The target is an archaeal protein of the universal stress protein A (UspA) family. Its binding site is a largely hydrophobic patch formed by a helix and neighbouring strands, together with the exposed edge of the last strand.

Target sequence: MDKLFKKILVATDGSSCSRKAVHYAVSLAKLAGAELMAVYVVDVKTGCGLEQCITLTTPKKEALMKLYERGESAVKYVEDAATKEGVSVDKRVVEGHPAGEIIRLAREESADLIVMGTLGLTGIQRYLLGSTADKVMRHSRVPVLTVRK

Starting binder sequence: MILKLLIIIGIILLVRKFDKGAEGEFEEFPLPVQPEAPVDIRASKKTFEKLKRRYPKLYEVKNMDDISDEEFEKIIERLFKEAQ

The predicted pose of the binder on its target:
Amino acid sequence: MDKLFKKILVATDGSSCSRKAVHYAVSLAKLAGAELMAVYVVDVKTGCGLEQCITLTTPKKEALMKLYERGESAVKYVEDAATKEGVSVDKRVVEGHPAGEIIRLAREESADLIVMGTLGLTGIQRYLLGSTADKVMRHSRVPVLTVRK
Amino acid sequence: MILKLLIIIGIILLVRKFDKGAEGEFEEFPLPVQPEAPVDIRASKKTFEKLKRRYPKLYEVKNMDDISDEEFEKIIERLFKEAQ
Repeated sequence: MDKLFKKILVATDGSSCSRKAVHYAVSLAKLAGAELMAVYVVDVKTGCGLEQCITLTTPKKEALMKLYERGESAVKYVEDAATKEGVSVDKRVVEGHPAGEIIRLAREESADLIVMGTLGLTGIQRYLLGSTADKVMRHSRVPVLTVRK
Repeated sequence: MILKLLIIIGIILLVRKFDKGAEGEFEEFPLPVQPEAPVDIRASKKTFEKLKRRYPKLYEVKNMDDISDEEFEKIIERLFKEAQ
């Protein structure tokens, strides 16, 4: 069966909004014959302060470890959802600036589509676009779907 | 549900084709079919206006249930043919 897309990148932060985006991405991948790449970006600046996390403090190392644990759980959710539908998943937990890493991975891995939620962990207004989603929408070179709650 | 998802795929393919090489501002536009949750697509304004002109039934109906499965299938066939 011919593939309509080769690879769909779904960006997730583990929030309920991103989980709706995950289910859209899985459904689209199944119908398009695509594989998924599930991406969580560990944002060291936001999670634990820039240089202090990098350089040595034990409480900052614990915070970084919790961000990685959150990332692993988030991409595991995508894998579990996709496995139910027979969709292949490549899981990625990477460090960096979220929008920048999402755009970079989409380009480097030749993704045909980016799927993501419009709001992060605290979205409460229907027309607000989270800063990551806004930057991806403005700067991506491939199509982007944003899923609202 | 499946027919609406196929329309979404066709629209994504057309946006990719129509925006190839585009350098203008990209905006968020609603997809004309929204099976479970509101979904927007990144496209240039020129591409969005072209989609509205070429596929007016998708953008003009108030209730997608008013479009028969047979009509959905014809729209899907046209989308995928134009995307080639």

All structures and binding effects described here are inferred by computation, not measured.

In the starting design, the binder's first helix lays I2, L5, I9, I12 and L13 across a target surface made of F5, L28, L31, L113, P143 and L145. Binder residues P38 to R42 form a strand that pairs with target V144 to R148. Mutations always refer to the binder, and the starting design is the first running best.

## Mutant 1

I8→M, E23→K and E28→A are together predicted to weaken binding greatly. The mutant has no reliable placement on the target. Beforehand, I8 grazes the hydrophobic patch, E23 has no lasting contact, and E28 rests on target M137 and hydrogen-bonds to target T146. Alanine may be too small to fill that space, but the three effects cannot be separated.

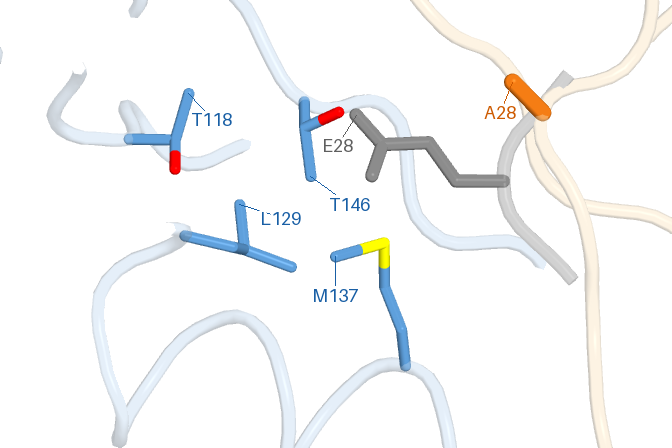
E28→A near target L129, M137 and T146, with the old side chain gray, the new one orange and target residues blue. Throughout, dashed lines are the polar contacts of just the one model drawn; the text follows the consensus of the predictions, so the two can differ.

## Mutant 2

With L5→M, L13→D and E36→A, the design is far inferior by the score. L5 normally meets target L31, L13 meets target F5, and E36 only brushes target Y24. No dependable complex emerges. A charged aspartate beside the phenylalanine ring is a plausible cause, though it is not tested alone.

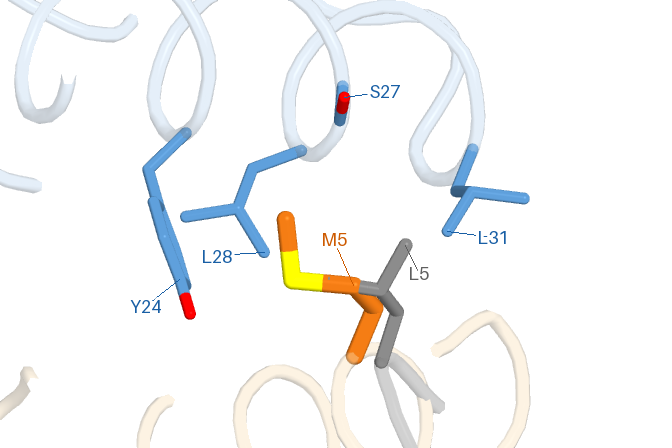
L5→M beside target Y24, S27, L28 and L31.

## Mutant 3

I2→V, R16→L and E23→Y are expected to hurt badly, leaving the binding position uncertain. Valine shortens the side chain that reaches target L31. Leucine cannot form the salt bridge that R16 makes with target D112 while lying against target F5 and P143. Either could matter, as could the tyrosine in the loop.

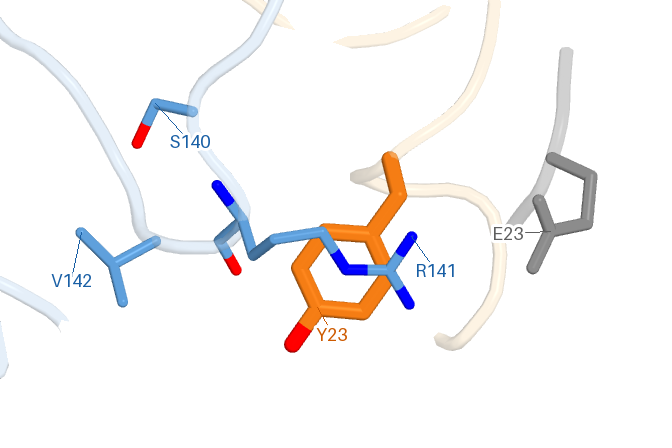
E23→Y near target S140, R141 and V142, with the mutant laid onto the earlier design's pose.

## Mutant 4

V15→A is predicted to weaken binding. Neither side chain holds a contact with the target, yet binder R16 loses its salt bridge to target D112 and binder I41 leaves target L145. The effect seems indirect, perhaps a change in how the first helix sits.

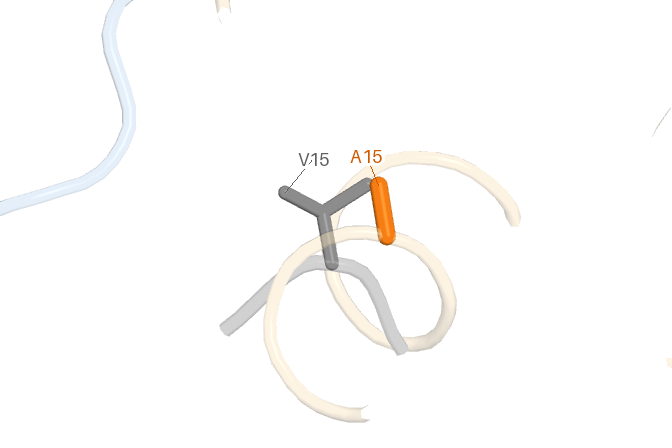
V15→A, with no target residue close enough to draw.

## Mutant 5

The mutant carrying E27→D, E36→A and A37→V is predicted to bind much more weakly. It finds no convincing pose. The two glutamates only skim target M137 and Y24, and A37 bonds to target Y24 through its backbone, which valine retains. These contacts do not explain so large a loss.

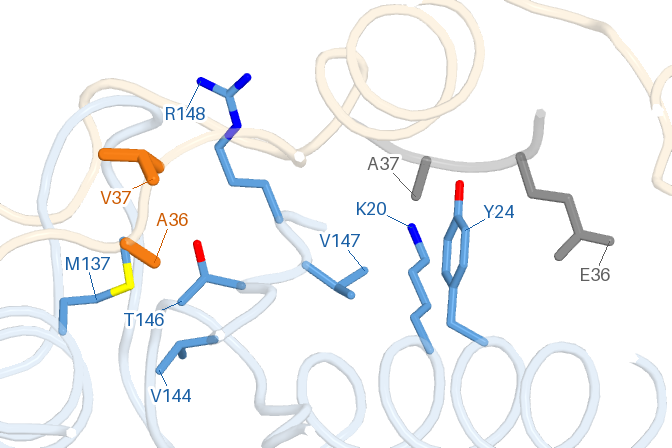
A37→V and E36→A near target K20, Y24 and R148, with the mutant laid onto the earlier design's pose.

## Mutant 6

R16→V, E23→Q and D40→L make the design far inferior by the score. V16 keeps target P143 but loses target F5 and D112. L40 preserves the backbone bond to target T146 but only leans on target R148, where aspartate makes a salt bridge. Position 23 stays out of contact.

Elsewhere, binder I12 leaves target P143 and L145. Binder R42 gains target R138, while binder E28 loses its hydrogen bond and nears the like-charged target D134. The damage appears spread across the interface.

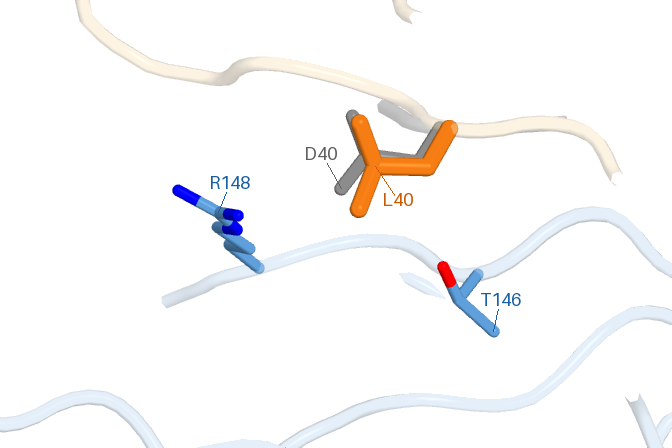
D40→L beside target T146 and R148.

## Mutant 7

V39→N is predicted to weaken binding sharply, and no trustworthy complex is obtained. Valine fits against target Y24, L145 and V147, and its branched shape suits a strand. Asparagine is polar and less suited to strands, so it probably compromises both the packing and the backbone pairing.

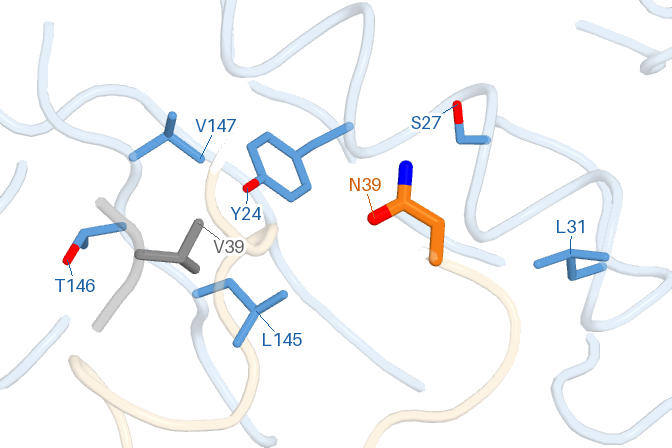
V39→N near target Y24, L145 and V147, with the mutant laid onto the earlier design's pose.

## Mutant 8

P35→D, P38→Q and D40→T leave predicted binding about the same, so the running best stands. D35 gains a hydrogen bond to target Y24, and T40 trades the salt bridge with target R148 for a hydrogen bond to target T146. Packing is lost between binder position 38 and target R148, and between binder I41 and target L145. The backbone bonds at 38 and 40 survive, which may explain the tolerance.

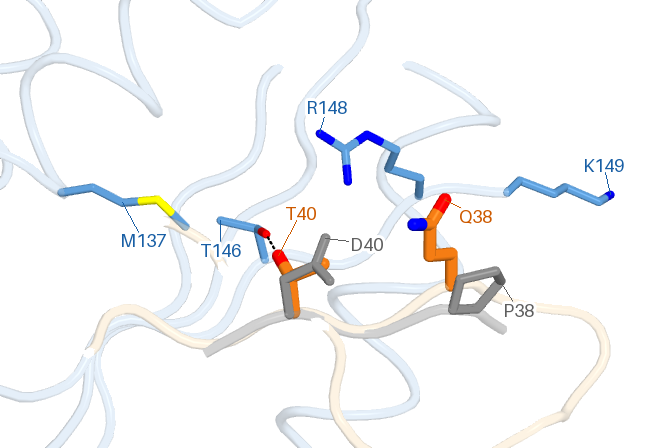
D40→T and P38→Q beside target T146, R148 and K149.

## Mutant 9

I2→L, E23→Q and A37→E are expected to hurt severely. The model cannot place this binder reliably. I2 normally touches target L31, and the A37 backbone bonds to target Y24. Every mutant so far that replaces E23 fares badly, but each has other mutations and E23 has no steady target contact, so the cause remains open.

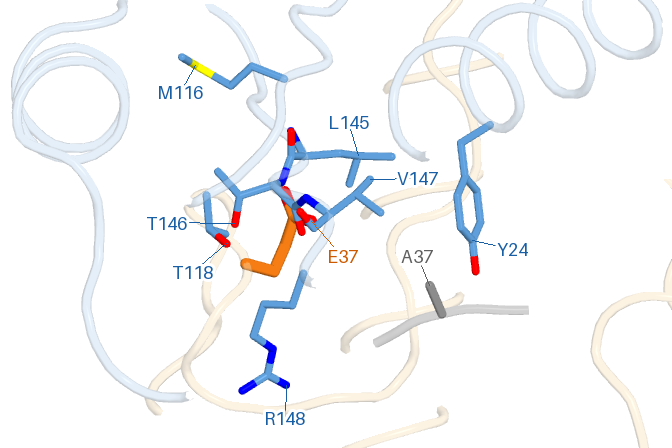
A37→E near target Y24, V147 and R148, with the mutant laid onto the earlier design's pose.

## Mutant 10

After F26→T, the binder is predicted to bind far more weakly, without a well-defined pose. The phenylalanine makes only a glancing contact with target M137, too little to account for this. A large hydrophobic side chain may instead support the binder's own loop.

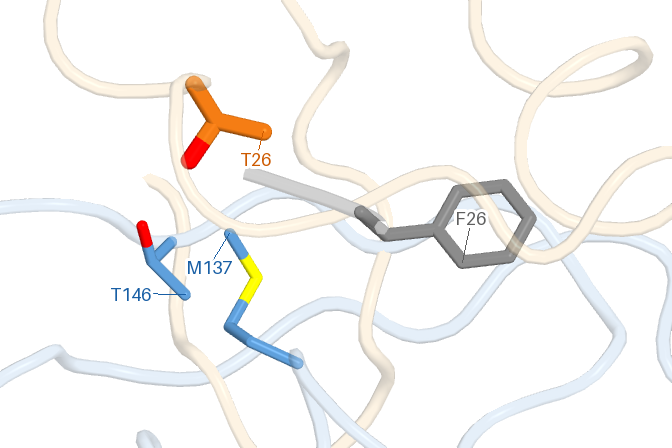
F26→T near target M137 and T146, with the mutant laid onto the earlier design's pose.

## Mutant 11

I9→W, I12→V and L13→E are predicted to weaken binding greatly. Bulky W9 reaches target A32 but loses target L28, and the shorter V12 loses target L113. E13 puts a charge against target L4 and F5, while binder L5 comes away from target L31. The helix probably fits the hydrophobic patch less snugly.

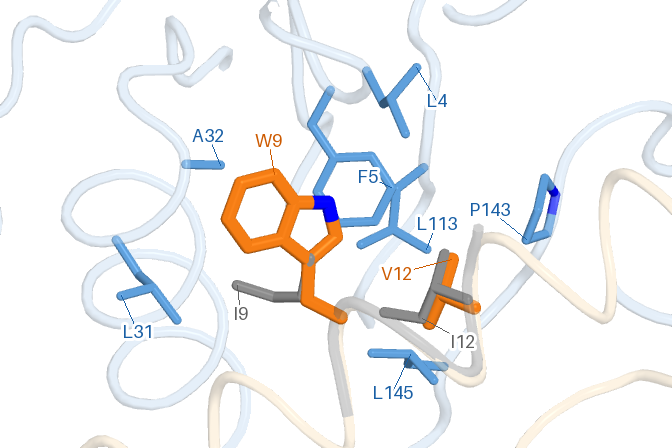
I9→W and I12→V among target F5, L31, A32, L113, P143 and L145.

## Mutant 12

E28→L, Q34→S and E36→D are expected to help, and all three enter the running best. The leucine gives up glutamate's hydrogen bond but nestles against target L129, M137 and T146. S34 and D36 drop their predecessors' faint contacts with target Y24.

The added hydrophobic packing is the likeliest explanation, though no mutant isolates it. The gain comes even though binder R16 loses its salt bridge and binder V39 loses target V147.

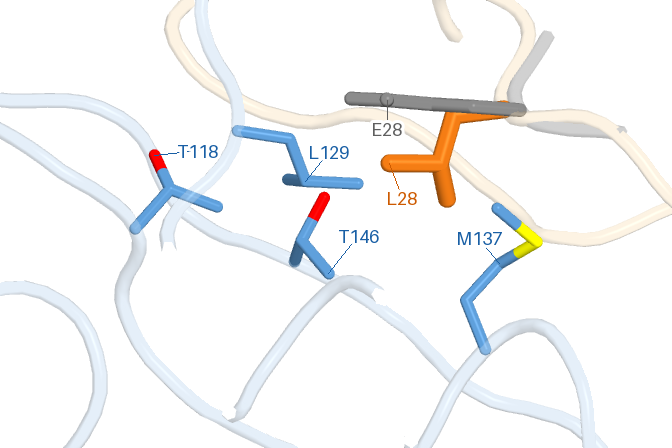
E28→L beside target L129, M137 and T146.

## Mutant 13

The combination of L6→Y, I8→L and I12→F is much inferior by the score. Y6 settles on target L31, but L8 loses the contact with target L145 that I8 has in the running best. F12 shifts from target F5 toward V144 and L145, and binder R42 stops packing against target S140. The returning R16 salt bridge and new backbone bonds from binder D36 and A37 do not compensate. The helix face may need its original shape as well as its hydrophobicity.

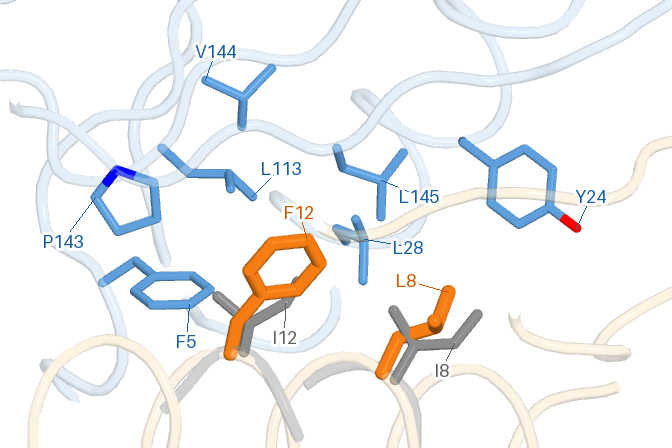
I12→F and I8→L among target F5, Y24, L28, L113, P143 and L145.

## Mutant 14

P32→I has no appreciable predicted effect and is not kept. Neither residue engages the target. Binder A37 regains its backbone bond to target Y24, and binder V39 regains target V147, without a net benefit.

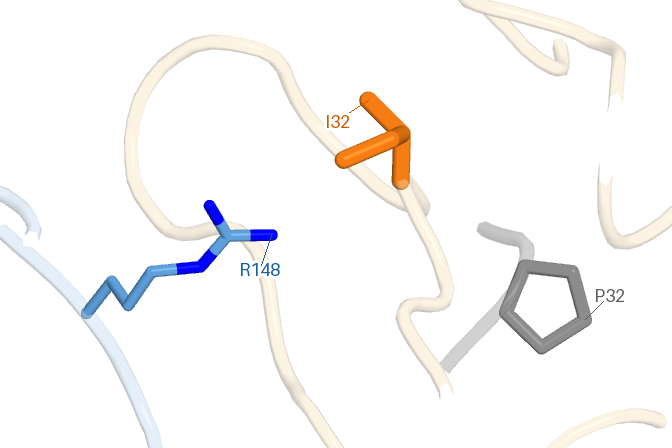
P32→I near target R148, with the old binder laid onto the new pose.

## Mutant 15

With L13→W, D40→E and F80→L, the design is predicted to bind much more weakly. E40 keeps both the backbone bond and the salt bridge of the aspartate. W13, however, moves from target F5 to target L4, which binder L80 no longer reaches. That rearrangement is the more likely problem, and a restored R16 salt bridge does not offset it.

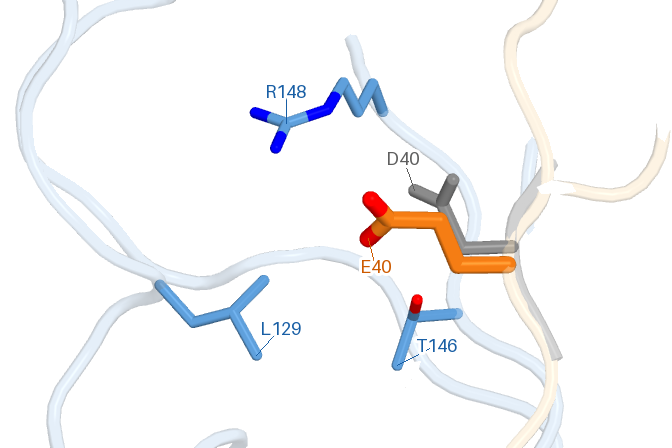
D40→E near target L129, T146 and R148.

## Mutant 16

P32→I, A37→N and F72→L are predicted to strengthen binding, and all are carried forward. N37 lies against target Y24, where alanine has no steady contact in the previous running best. Positions 32 and 72 remain out of contact. Since P32→I alone is neutral, N37 is a reasonable candidate, but L72 could also contribute through the binder's fold.

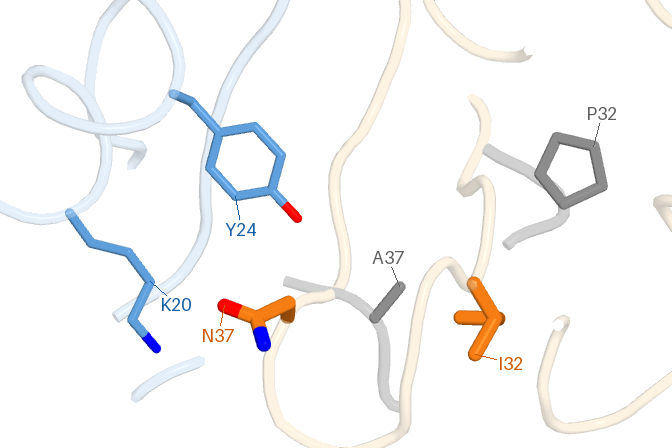
A37→N and P32→I, with target K20 and Y24.

## Mutant 17

F26→M is about level by the score, so phenylalanine stays. Both side chains just graze target M137. Set beside the threonine result, this suggests that the position needs hydrophobic bulk but not necessarily a ring.

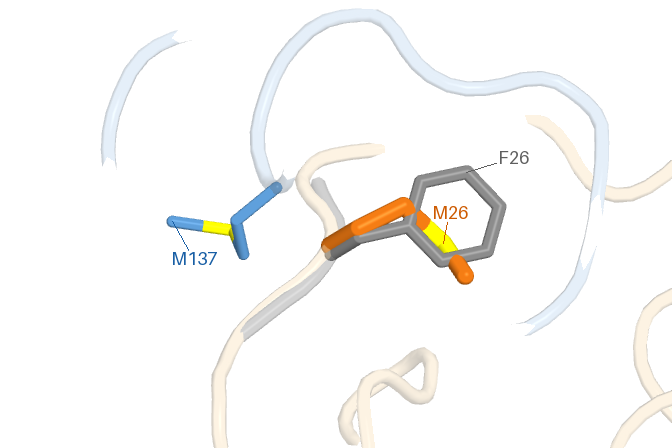
F26→M beside target M137.

## Mutant 18

The K20→P mutant is predicted to bind more tightly and becomes the running best. Neither residue holds a target contact, but proline restricts the backbone and may steer the loop toward the target. Binder G24 gains a backbone bond with target R138, and binder R16 rests on target F5 and bonds to the backbone of target L4. Binder L28 and R42 give up packing on target T146 and S140, respectively.

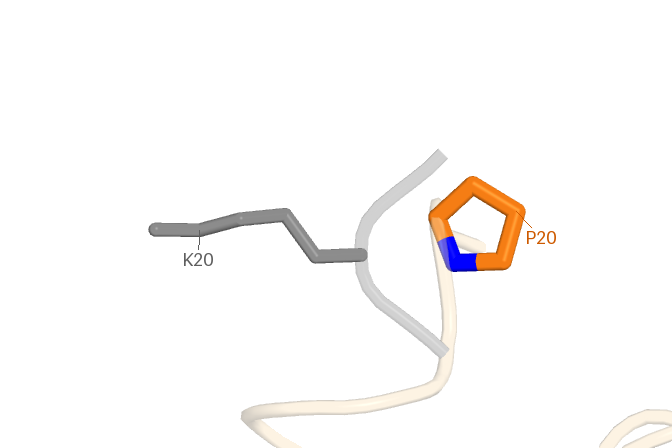
K20→P, with no target residue close enough to draw.

## Mutant 19

L5→D is expected to hurt greatly. Leucine now covers target Y24, S27, L28 and L31, whereas aspartate keeps only L31. Binder L6 and I8 also lose hydrophobic contacts, and gains at binder I12 and N37 do not make up for them. A short, charged side chain probably loosens this end of the helix.

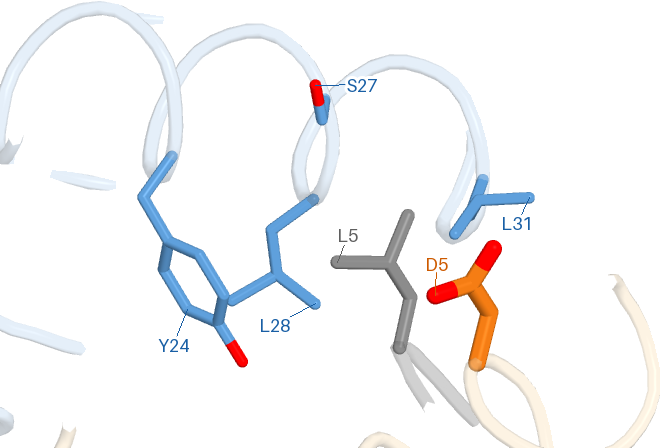
L5→D beside target Y24, S27, L28 and L31.

## The final design

Mutant 18 is the best overall, far superior to the start by the score and with a confidently modelled interface. It carries K20→P, E28→L, P32→I, Q34→S, E36→D, A37→N and F72→L.

Final binder sequence: MILKLLIIIGIILLVRKFDPGAEGEFELFPLIVSPDNPVDIRASKKTFEKLKRRYPKLYEVKNMDDISDEELEKIIERLFKEAQ

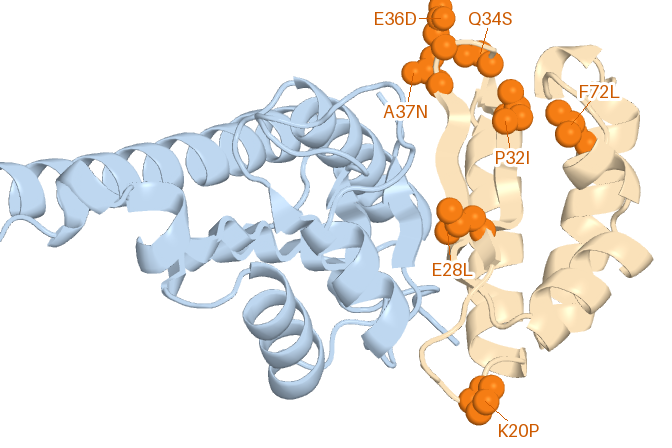
The whole final complex, with the target pale blue, the binder pale orange and side chains that differ from the start as orange spheres.

## What the target wants

The predictions favor a helix that covers target F5, Y24, L28 and L31 with leucines and isoleucines at binder positions 2, 5, 6, 8, 9, 12 and 13, with R16 and F80 near target L4. They disfavor a charge at binder position 5. Mutants with charges or large rings elsewhere on this face also fare poorly, though always with several mutations at once.

They also favor a strand paired with target V144 to R148, with hydrophobic V39 rather than a polar residue, I41 on target L145, and R42 bonding to the target backbone. Binder positions 38 and 40 seem more flexible, and neither the D40 nor the R16 salt bridge appears essential.

Near target L129 and M137, the predictions favor a large hydrophobic residue at binder position 26 and, less certainly, leucine at 28. Positions without target contacts also count: proline is favored at binder position 20, while trimming V15 to alanine is best avoided.